Researcher: The target is a hemerythrin-like domain-containing protein from Bdellovibrionota.

Target sequence: MSDNLKPFEWTESLTLGVSSMDQQHHQLVDLINKLVDELNKGEPSNIKKQFDTLCQFVVKHFSDEENLMQSEGFPGIETHKVIHKQLLEKVGTFASSIENGNLDKNGLMSFLTMWLKSHIMGIDKKYSEHINGKKGAA

Starting minibinder: LEELKRLERRLKRILEMLQSMFEDVERMMRRTSNPEVRRLLRRIKRTVTDRIEVVLIILLRVMMKIDREERRMQQ

Modeller: All structures and binding changes here are computed predictions, with no measurement to confirm them.

Researcher: Would p.Glu53Leu, p.Leu59Ile and p.Met63Gln together be a step backward for this binder?

Modeller: Yes, predicted binding worsens, so the starting design remains the baseline. On the binder's second helix, Glu53 forms a salt bridge with target Lys126, Leu59 rests against target Met114, and Met63 meets target Lys90 and Phe111. The mutant cannot be placed reliably, so its contacts are unknown and no single edit takes the blame.

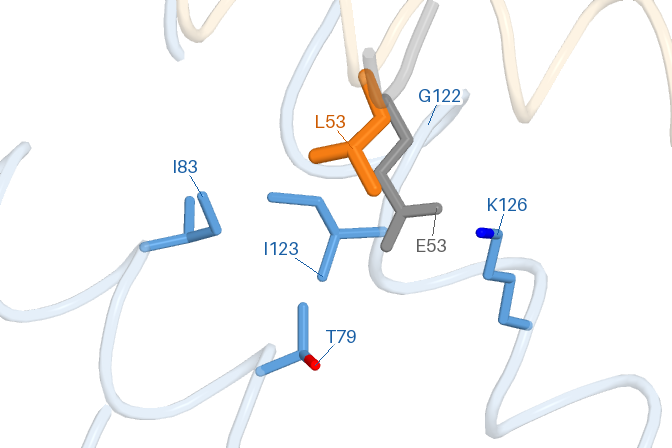
Position 53 in p.Glu53Leu, with the old side chain gray, the new one orange, and target residues including Ile123 and Lys126 blue. These views use one predicted model apiece and draw its polar contacts as dashes; the text follows the consensus of the predictions, so the two can differ.

Researcher: Could p.Arg71Ala cost the binder some of its grip?

Modeller: No, the modelled grip stays as before. Arg71, near the end of the second helix, only grazes target Thr93, and alanine makes no lasting contact. There seems little to lose, and the baseline stands.

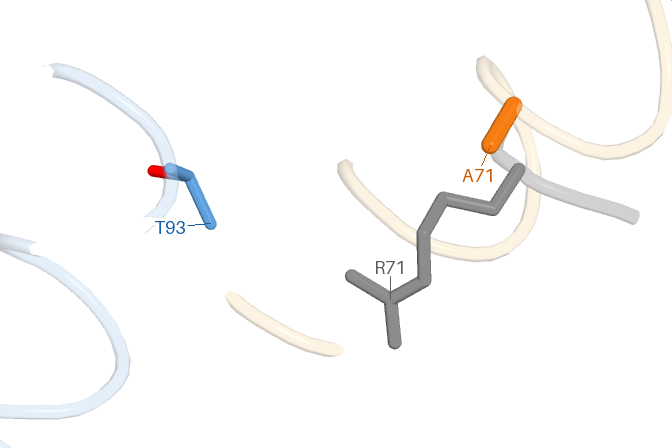
The p.Arg71Ala edit beside target Thr93.

Researcher: I'm curious whether p.Thr49Ser leaves the target bound more firmly than the baseline does.

Modeller: Yes, more firmly in the prediction, and the edit is kept. Thr49, on the second helix, hydrogen-bonds to the backbone of target Met121; serine bonds to the backbones of both Met121 and Gly122. Dropping the methyl group may let the hydroxyl settle closer. Binder Lys45 also gains a salt bridge with target Glu129.

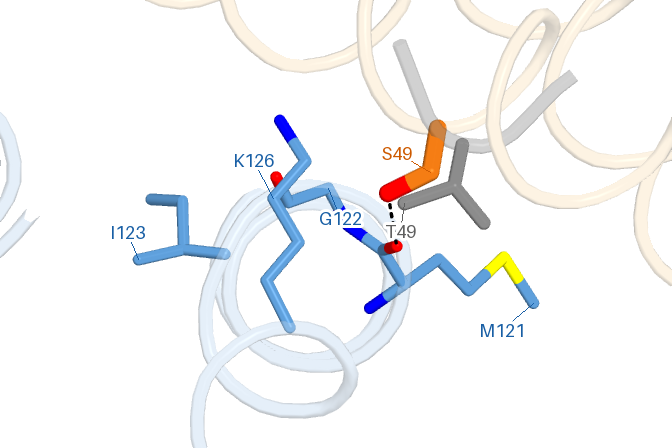
The p.Thr49Ser edit with target Met121, Gly122, Ile123 and Lys126.

Researcher: If p.Arg38Leu went into the binder, would the complex be more or less stable?

Modeller: About equally stable, as computed, so the baseline stays. Neither side chain at this second-helix position holds a contact with the target. Binder Met64 loses touch with target Thr93, at no apparent cost.

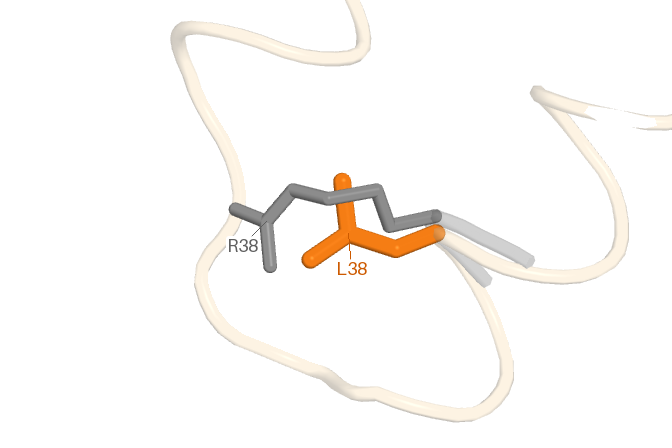
The p.Arg38Leu edit, with no target residue near enough to draw.

Researcher: Were the binder to carry p.Gln19Tyr, p.Glu26Gln and p.Leu56Met, how would it fare?

Modeller: It is predicted on par with the baseline, and none is kept. On the first helix, Tyr19 retains glutamine's hydrogen bond to target Ser118 and adds one to the backbone of target Met114, while Gln26 trades a salt bridge with target Lys125 for contact with Ser13. On the second, Met56 reaches beyond target Ser118 to Ile83 and Ile123. Gains and losses may cancel.

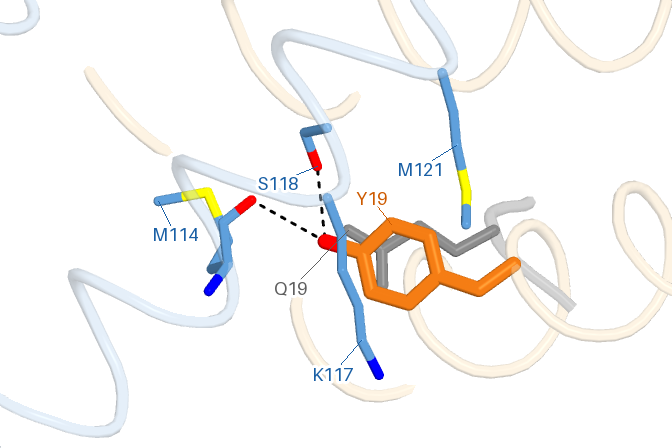
The p.Gln19Tyr edit with target Met114, Lys117, Ser118 and Met121.

Researcher: Would p.Gln19His be a step backward?

Modeller: No, a predicted step forward, and it joins the baseline. Like glutamine, histidine lies against target Lys117 and Met121 and hydrogen-bonds to Ser118. It adds packing against target Met114 and Ser118 and a bond to the latter's backbone, suggesting that a compact polar ring suits this spot. Binder Glu26 also gains a hydrogen bond to target Ser13.

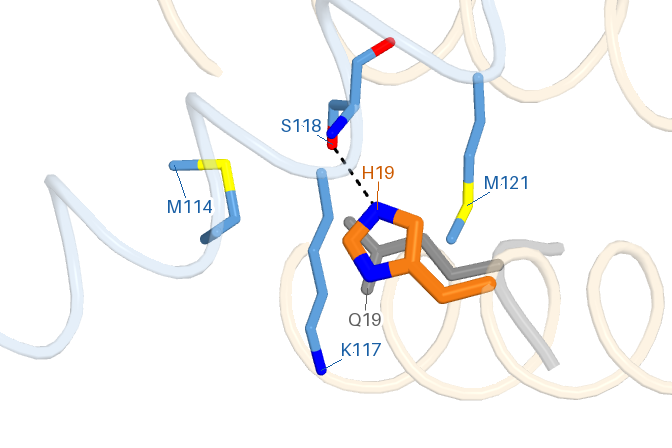
The p.Gln19His edit with target Met114, Lys117, Ser118 and Met121.

Researcher: Could p.Met63Leu loosen the binder's grip?

Modeller: No, the expected grip is unchanged, and methionine stays. Both side chains sit against target Lys90 and Phe111, so either hydrophobic shape seems adequate.

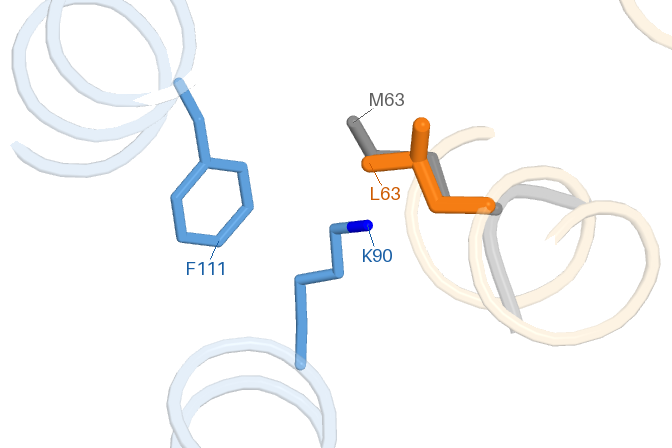
The p.Met63Leu edit beside target Lys90 and Phe111.

Researcher: I wonder whether p.Arg71Ala, on the present baseline, leaves the target bound more firmly.

Modeller: No, just as firmly by prediction, so arginine stays. Again, alanine gives up only a glancing touch on target Thr93.

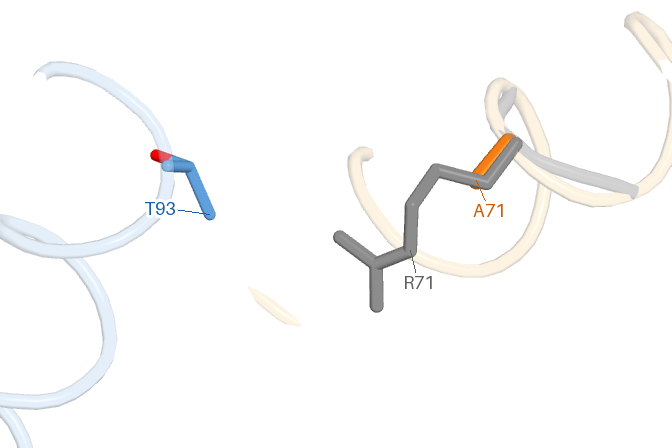
The p.Arg71Ala edit with target Thr93.

Researcher: If p.His19Met, p.Glu53Tyr and p.Met64Trp went in, would the complex be more or less stable?

Modeller: Far less stable, as modelled, and the mutant is dropped. Met19 lacks histidine's hydrogen bonds to target Ser118. Tyr53 touches target Gly122, Ile123 and Lys126 but forfeits the salt bridge. On the second helix, Trp64 only brushes target Glu89, whereas methionine lies against both Glu89 and Lys90. Any of these losses could contribute.

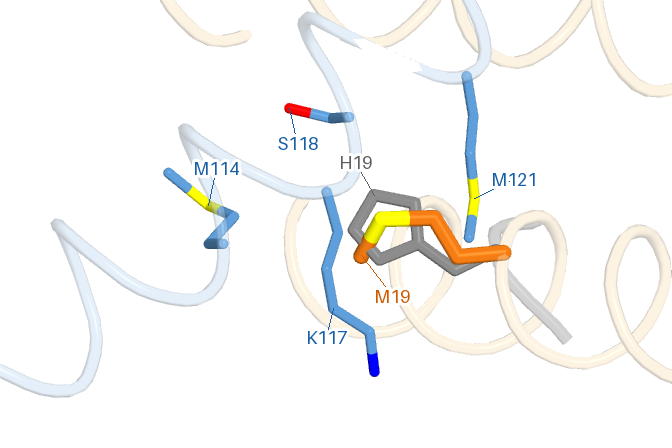
The p.His19Met edit with target Met114, Lys117, Ser118 and Met121.

Researcher: Were the binder to carry p.Phe22Ile, how would it compare with the baseline?

Modeller: Likely worse, the prediction says, so phenylalanine stays. Its ring on the first helix spans target Met121 and Lys125, while isoleucine reaches only Met121. The shorter, branched side chain probably covers too little surface. Binder Ser49 also loses its bond to target Gly122.

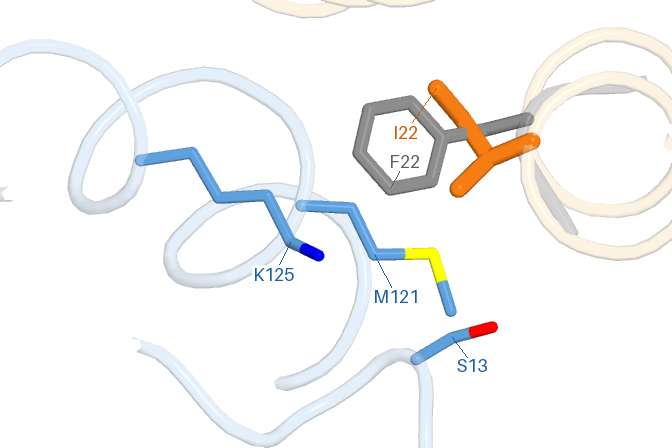
The p.Phe22Ile edit with target Ser13, Met121 and Lys125.

Researcher: Would p.Ile57Leu set the binder back?

Modeller: No, the prediction is more like standing still, and the baseline holds. Either isomer at this second-helix position meets target Ile83, though binder Leu60 slips away from target Gln86 in the mutant.

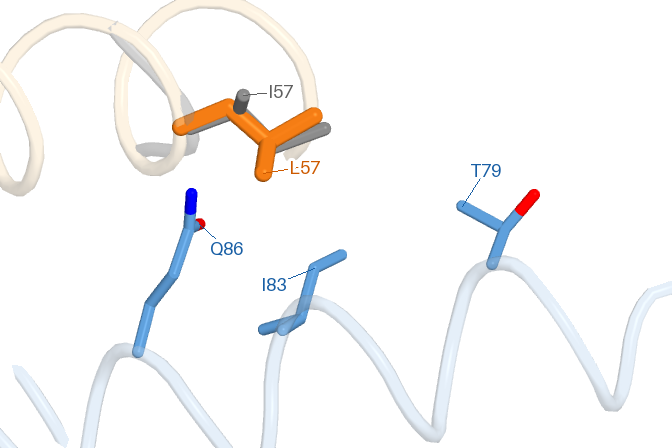
The p.Ile57Leu edit with target Thr79, Ile83 and Gln86.

Researcher: Could p.Glu23Gln, p.Ser49Asp and p.Ile52Tyr cost the binder some grip?

Modeller: Yes, the computed grip loosens greatly, and all are discarded. Position 23, on the first helix, loses contact with target Met121. Asp49 touches target Lys126 but lacks serine's backbone bonds. On the second helix, Tyr52 keeps target Ser118 and Gly122 while exchanging Met121 for Ile123. Binder Leu15 and His19 both lose target Met114, so added bulk may be wedging the helices off the target, though the edits cannot be separated.

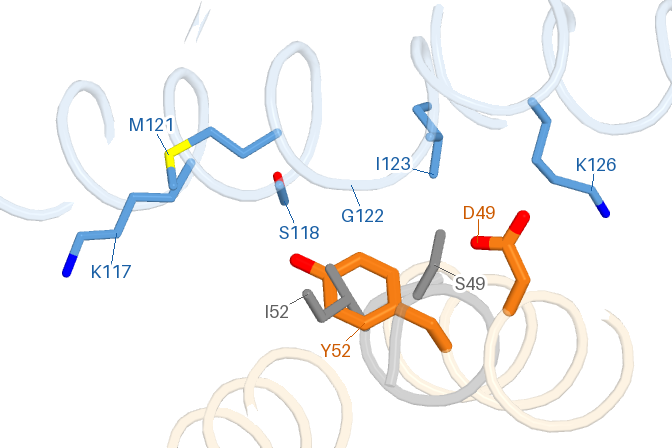
The p.Ile52Tyr and p.Ser49Asp edits with target residues including Ser118, Met121, Gly122 and Lys126.

Researcher: I'm curious whether p.Ile57Lys holds the target more firmly.

Modeller: No, just as firmly, as modelled, and isoleucine stays. Lysine still meets target Ile83, presumably through its hydrocarbon stem. Binder His19 loses target Met114 and binder Glu53 loses target Ile123, without evident penalty.

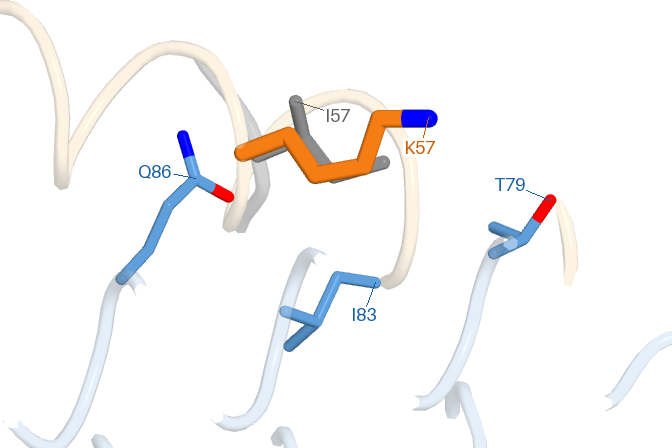
The p.Ile57Lys edit with target Thr79, Ile83 and Gln86.

Researcher: With p.Asp50Asn, would the complex be more or less stable?

Modeller: About equally stable by prediction, so aspartate stays. This second-helix residue swaps its salt bridge with target Lys126 for a hydrogen bond. A neutral partner may suffice because binder Glu53 still pairs with that lysine.

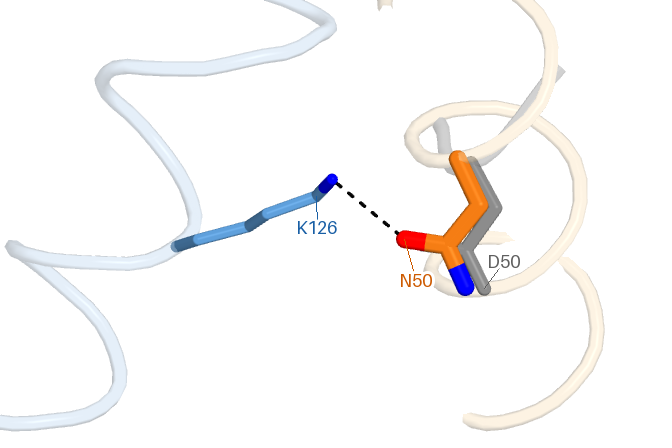
The p.Asp50Asn edit beside target Lys126.

Researcher: Were the binder to carry p.Glu26Asp, p.Leu56Tyr and p.Leu60Met, how would it fare?

Modeller: It is expected to beat the baseline, and all three carry forward. Leu56 touches only target Ser118, whereas tyrosine also covers Met114, Trp115 and Ile123. A turn along the helix, Met60 keeps leucine's contacts with target Gln86 and Phe111 and adds Lys90. The shorter Asp26 still touches target Ser13 but loses the hydrogen bond there and the salt bridge with target Lys125. Broader packing plausibly outweighs those losses, though no edit is tested alone.

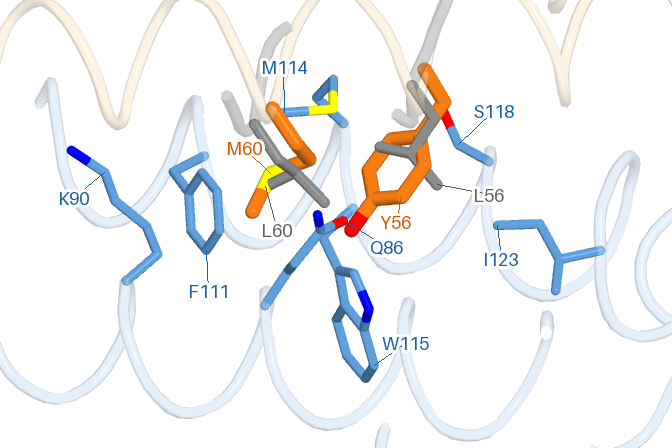
The p.Leu56Tyr and p.Leu60Met edits with target residues including Lys90, Phe111, Met114 and Trp115.

Researcher: Would p.Leu15Gln with p.Glu53Arg be a step backward?

Modeller: No, predicted binding stands still, and neither is kept. On the first helix, position 15 trades contact with target Met114 for a hydrogen bond to Ser118. Arg53 loses the salt bridge but lies along target Gly122, Ile123 and Lys126. Either that bridge is dispensable here or the new contacts compensate.

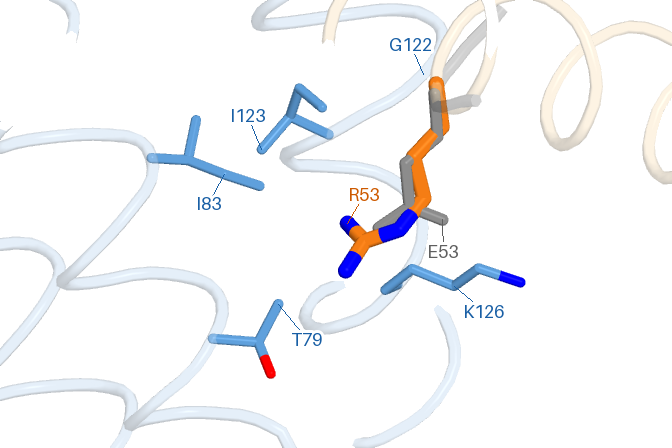
The p.Glu53Arg edit with target residues including Gly122, Ile123 and Lys126.

Researcher: Could p.His19Ala, p.Phe22Met and p.Arg46Tyr cost some grip on the target?

Modeller: Yes, the modelled grip loosens sharply, so the baseline stands. Ala19 and Met22 each retain only target Met121, giving up histidine's bond to target Ser118 and phenylalanine's reach to Ser13 and Lys125. On the second helix, Tyr46 touches target Glu129 without arginine's salt bridge. The result fits the earlier losses at binder positions 19 and 22, but each edit's share is unknown.

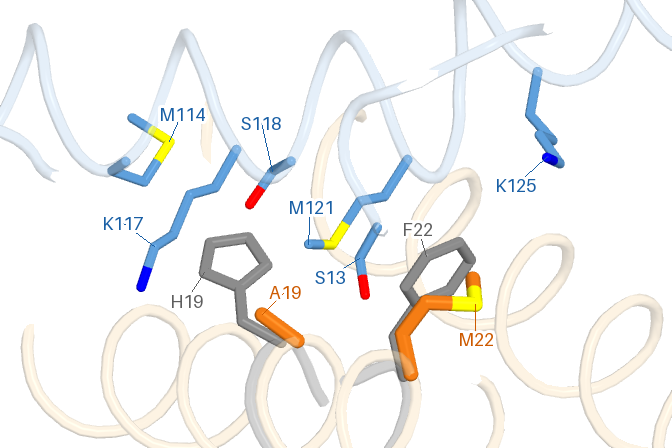
The p.His19Ala and p.Phe22Met edits with target residues including Ser13, Ser118, Met121 and Lys125.

Researcher: I wonder whether p.Lys45Glu with p.Met64Leu leaves the target bound more firmly.

Modeller: Yes, more firmly by prediction, and both are kept. Lys45, on the second helix, sits near the similarly charged target Lys125, and glutamate turns that likely repulsion into a salt bridge. Leu64 keeps methionine's contacts with target Gln86 and Glu89 and adds Lys90. Binder Asp67 gains a hydrogen bond to target Thr93, and binder Arg68 a salt bridge with target Glu89. Either edit, or both, could be responsible.

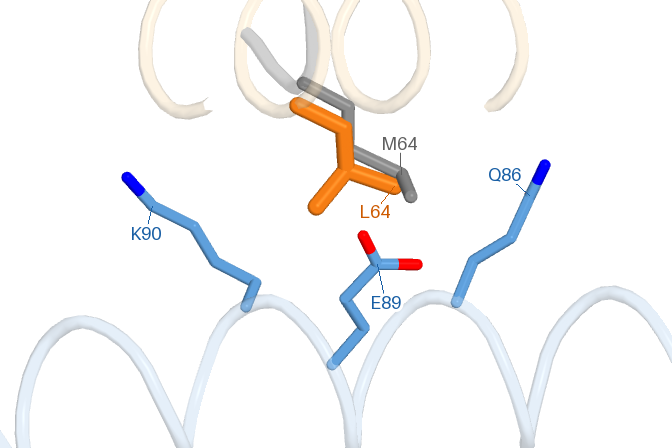
The p.Met64Leu edit with target Gln86, Glu89 and Lys90.

Researcher: Which design is best overall?

Modeller: The one carrying p.Gln19His, p.Glu26Asp, p.Lys45Glu, p.Thr49Ser, p.Leu56Tyr, p.Leu60Met and p.Met64Leu. It is predicted to bind far better than the start, with a confidently modelled interface.

Final sequence: LEELKRLERRLKRILEMLHSMFEDVDRMMRRTSNPEVRRLLRRIERTVSDRIEVVYIILMRVMLKIDREERRMQQ

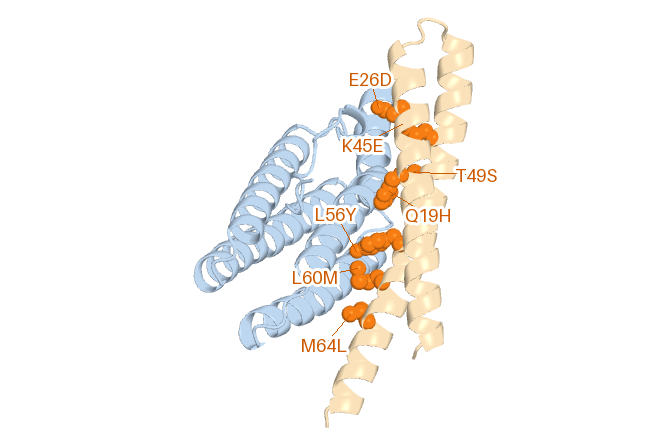
The whole final complex, with the target pale blue, the binder pale orange, and side chains that differ from the start as orange spheres.

Researcher: What does this target want from a binder?

Modeller: The predictions favor two helices fitted closely around the target's stretch from Met114 to Lys126. The clearest evidence, from single edits, supports histidine at binder position 19 to bond with target Ser118, phenylalanine at 22 to span target Met121 and Lys125, and a small serine at 49 against the target's backbone.

Combined edits suggest tyrosine at binder position 56 to reach target Trp115, flexible hydrophobic side chains at 60 and 64 near target Lys90, and an acid at 45 facing target Lys125. Acids at binder positions 50 and 53 pair with target Lys126, though each is replaced in one mutant without a net loss. Binder positions 38, 57, 63 and 71 tolerate the single edits tried.

The predictions disfavor losing the ring at binder position 22. With less certainty about individual causes, they also argue against removing hydrogen bonding at 19, placing a charge at 49, or putting bulky aromatics at 52 or 64.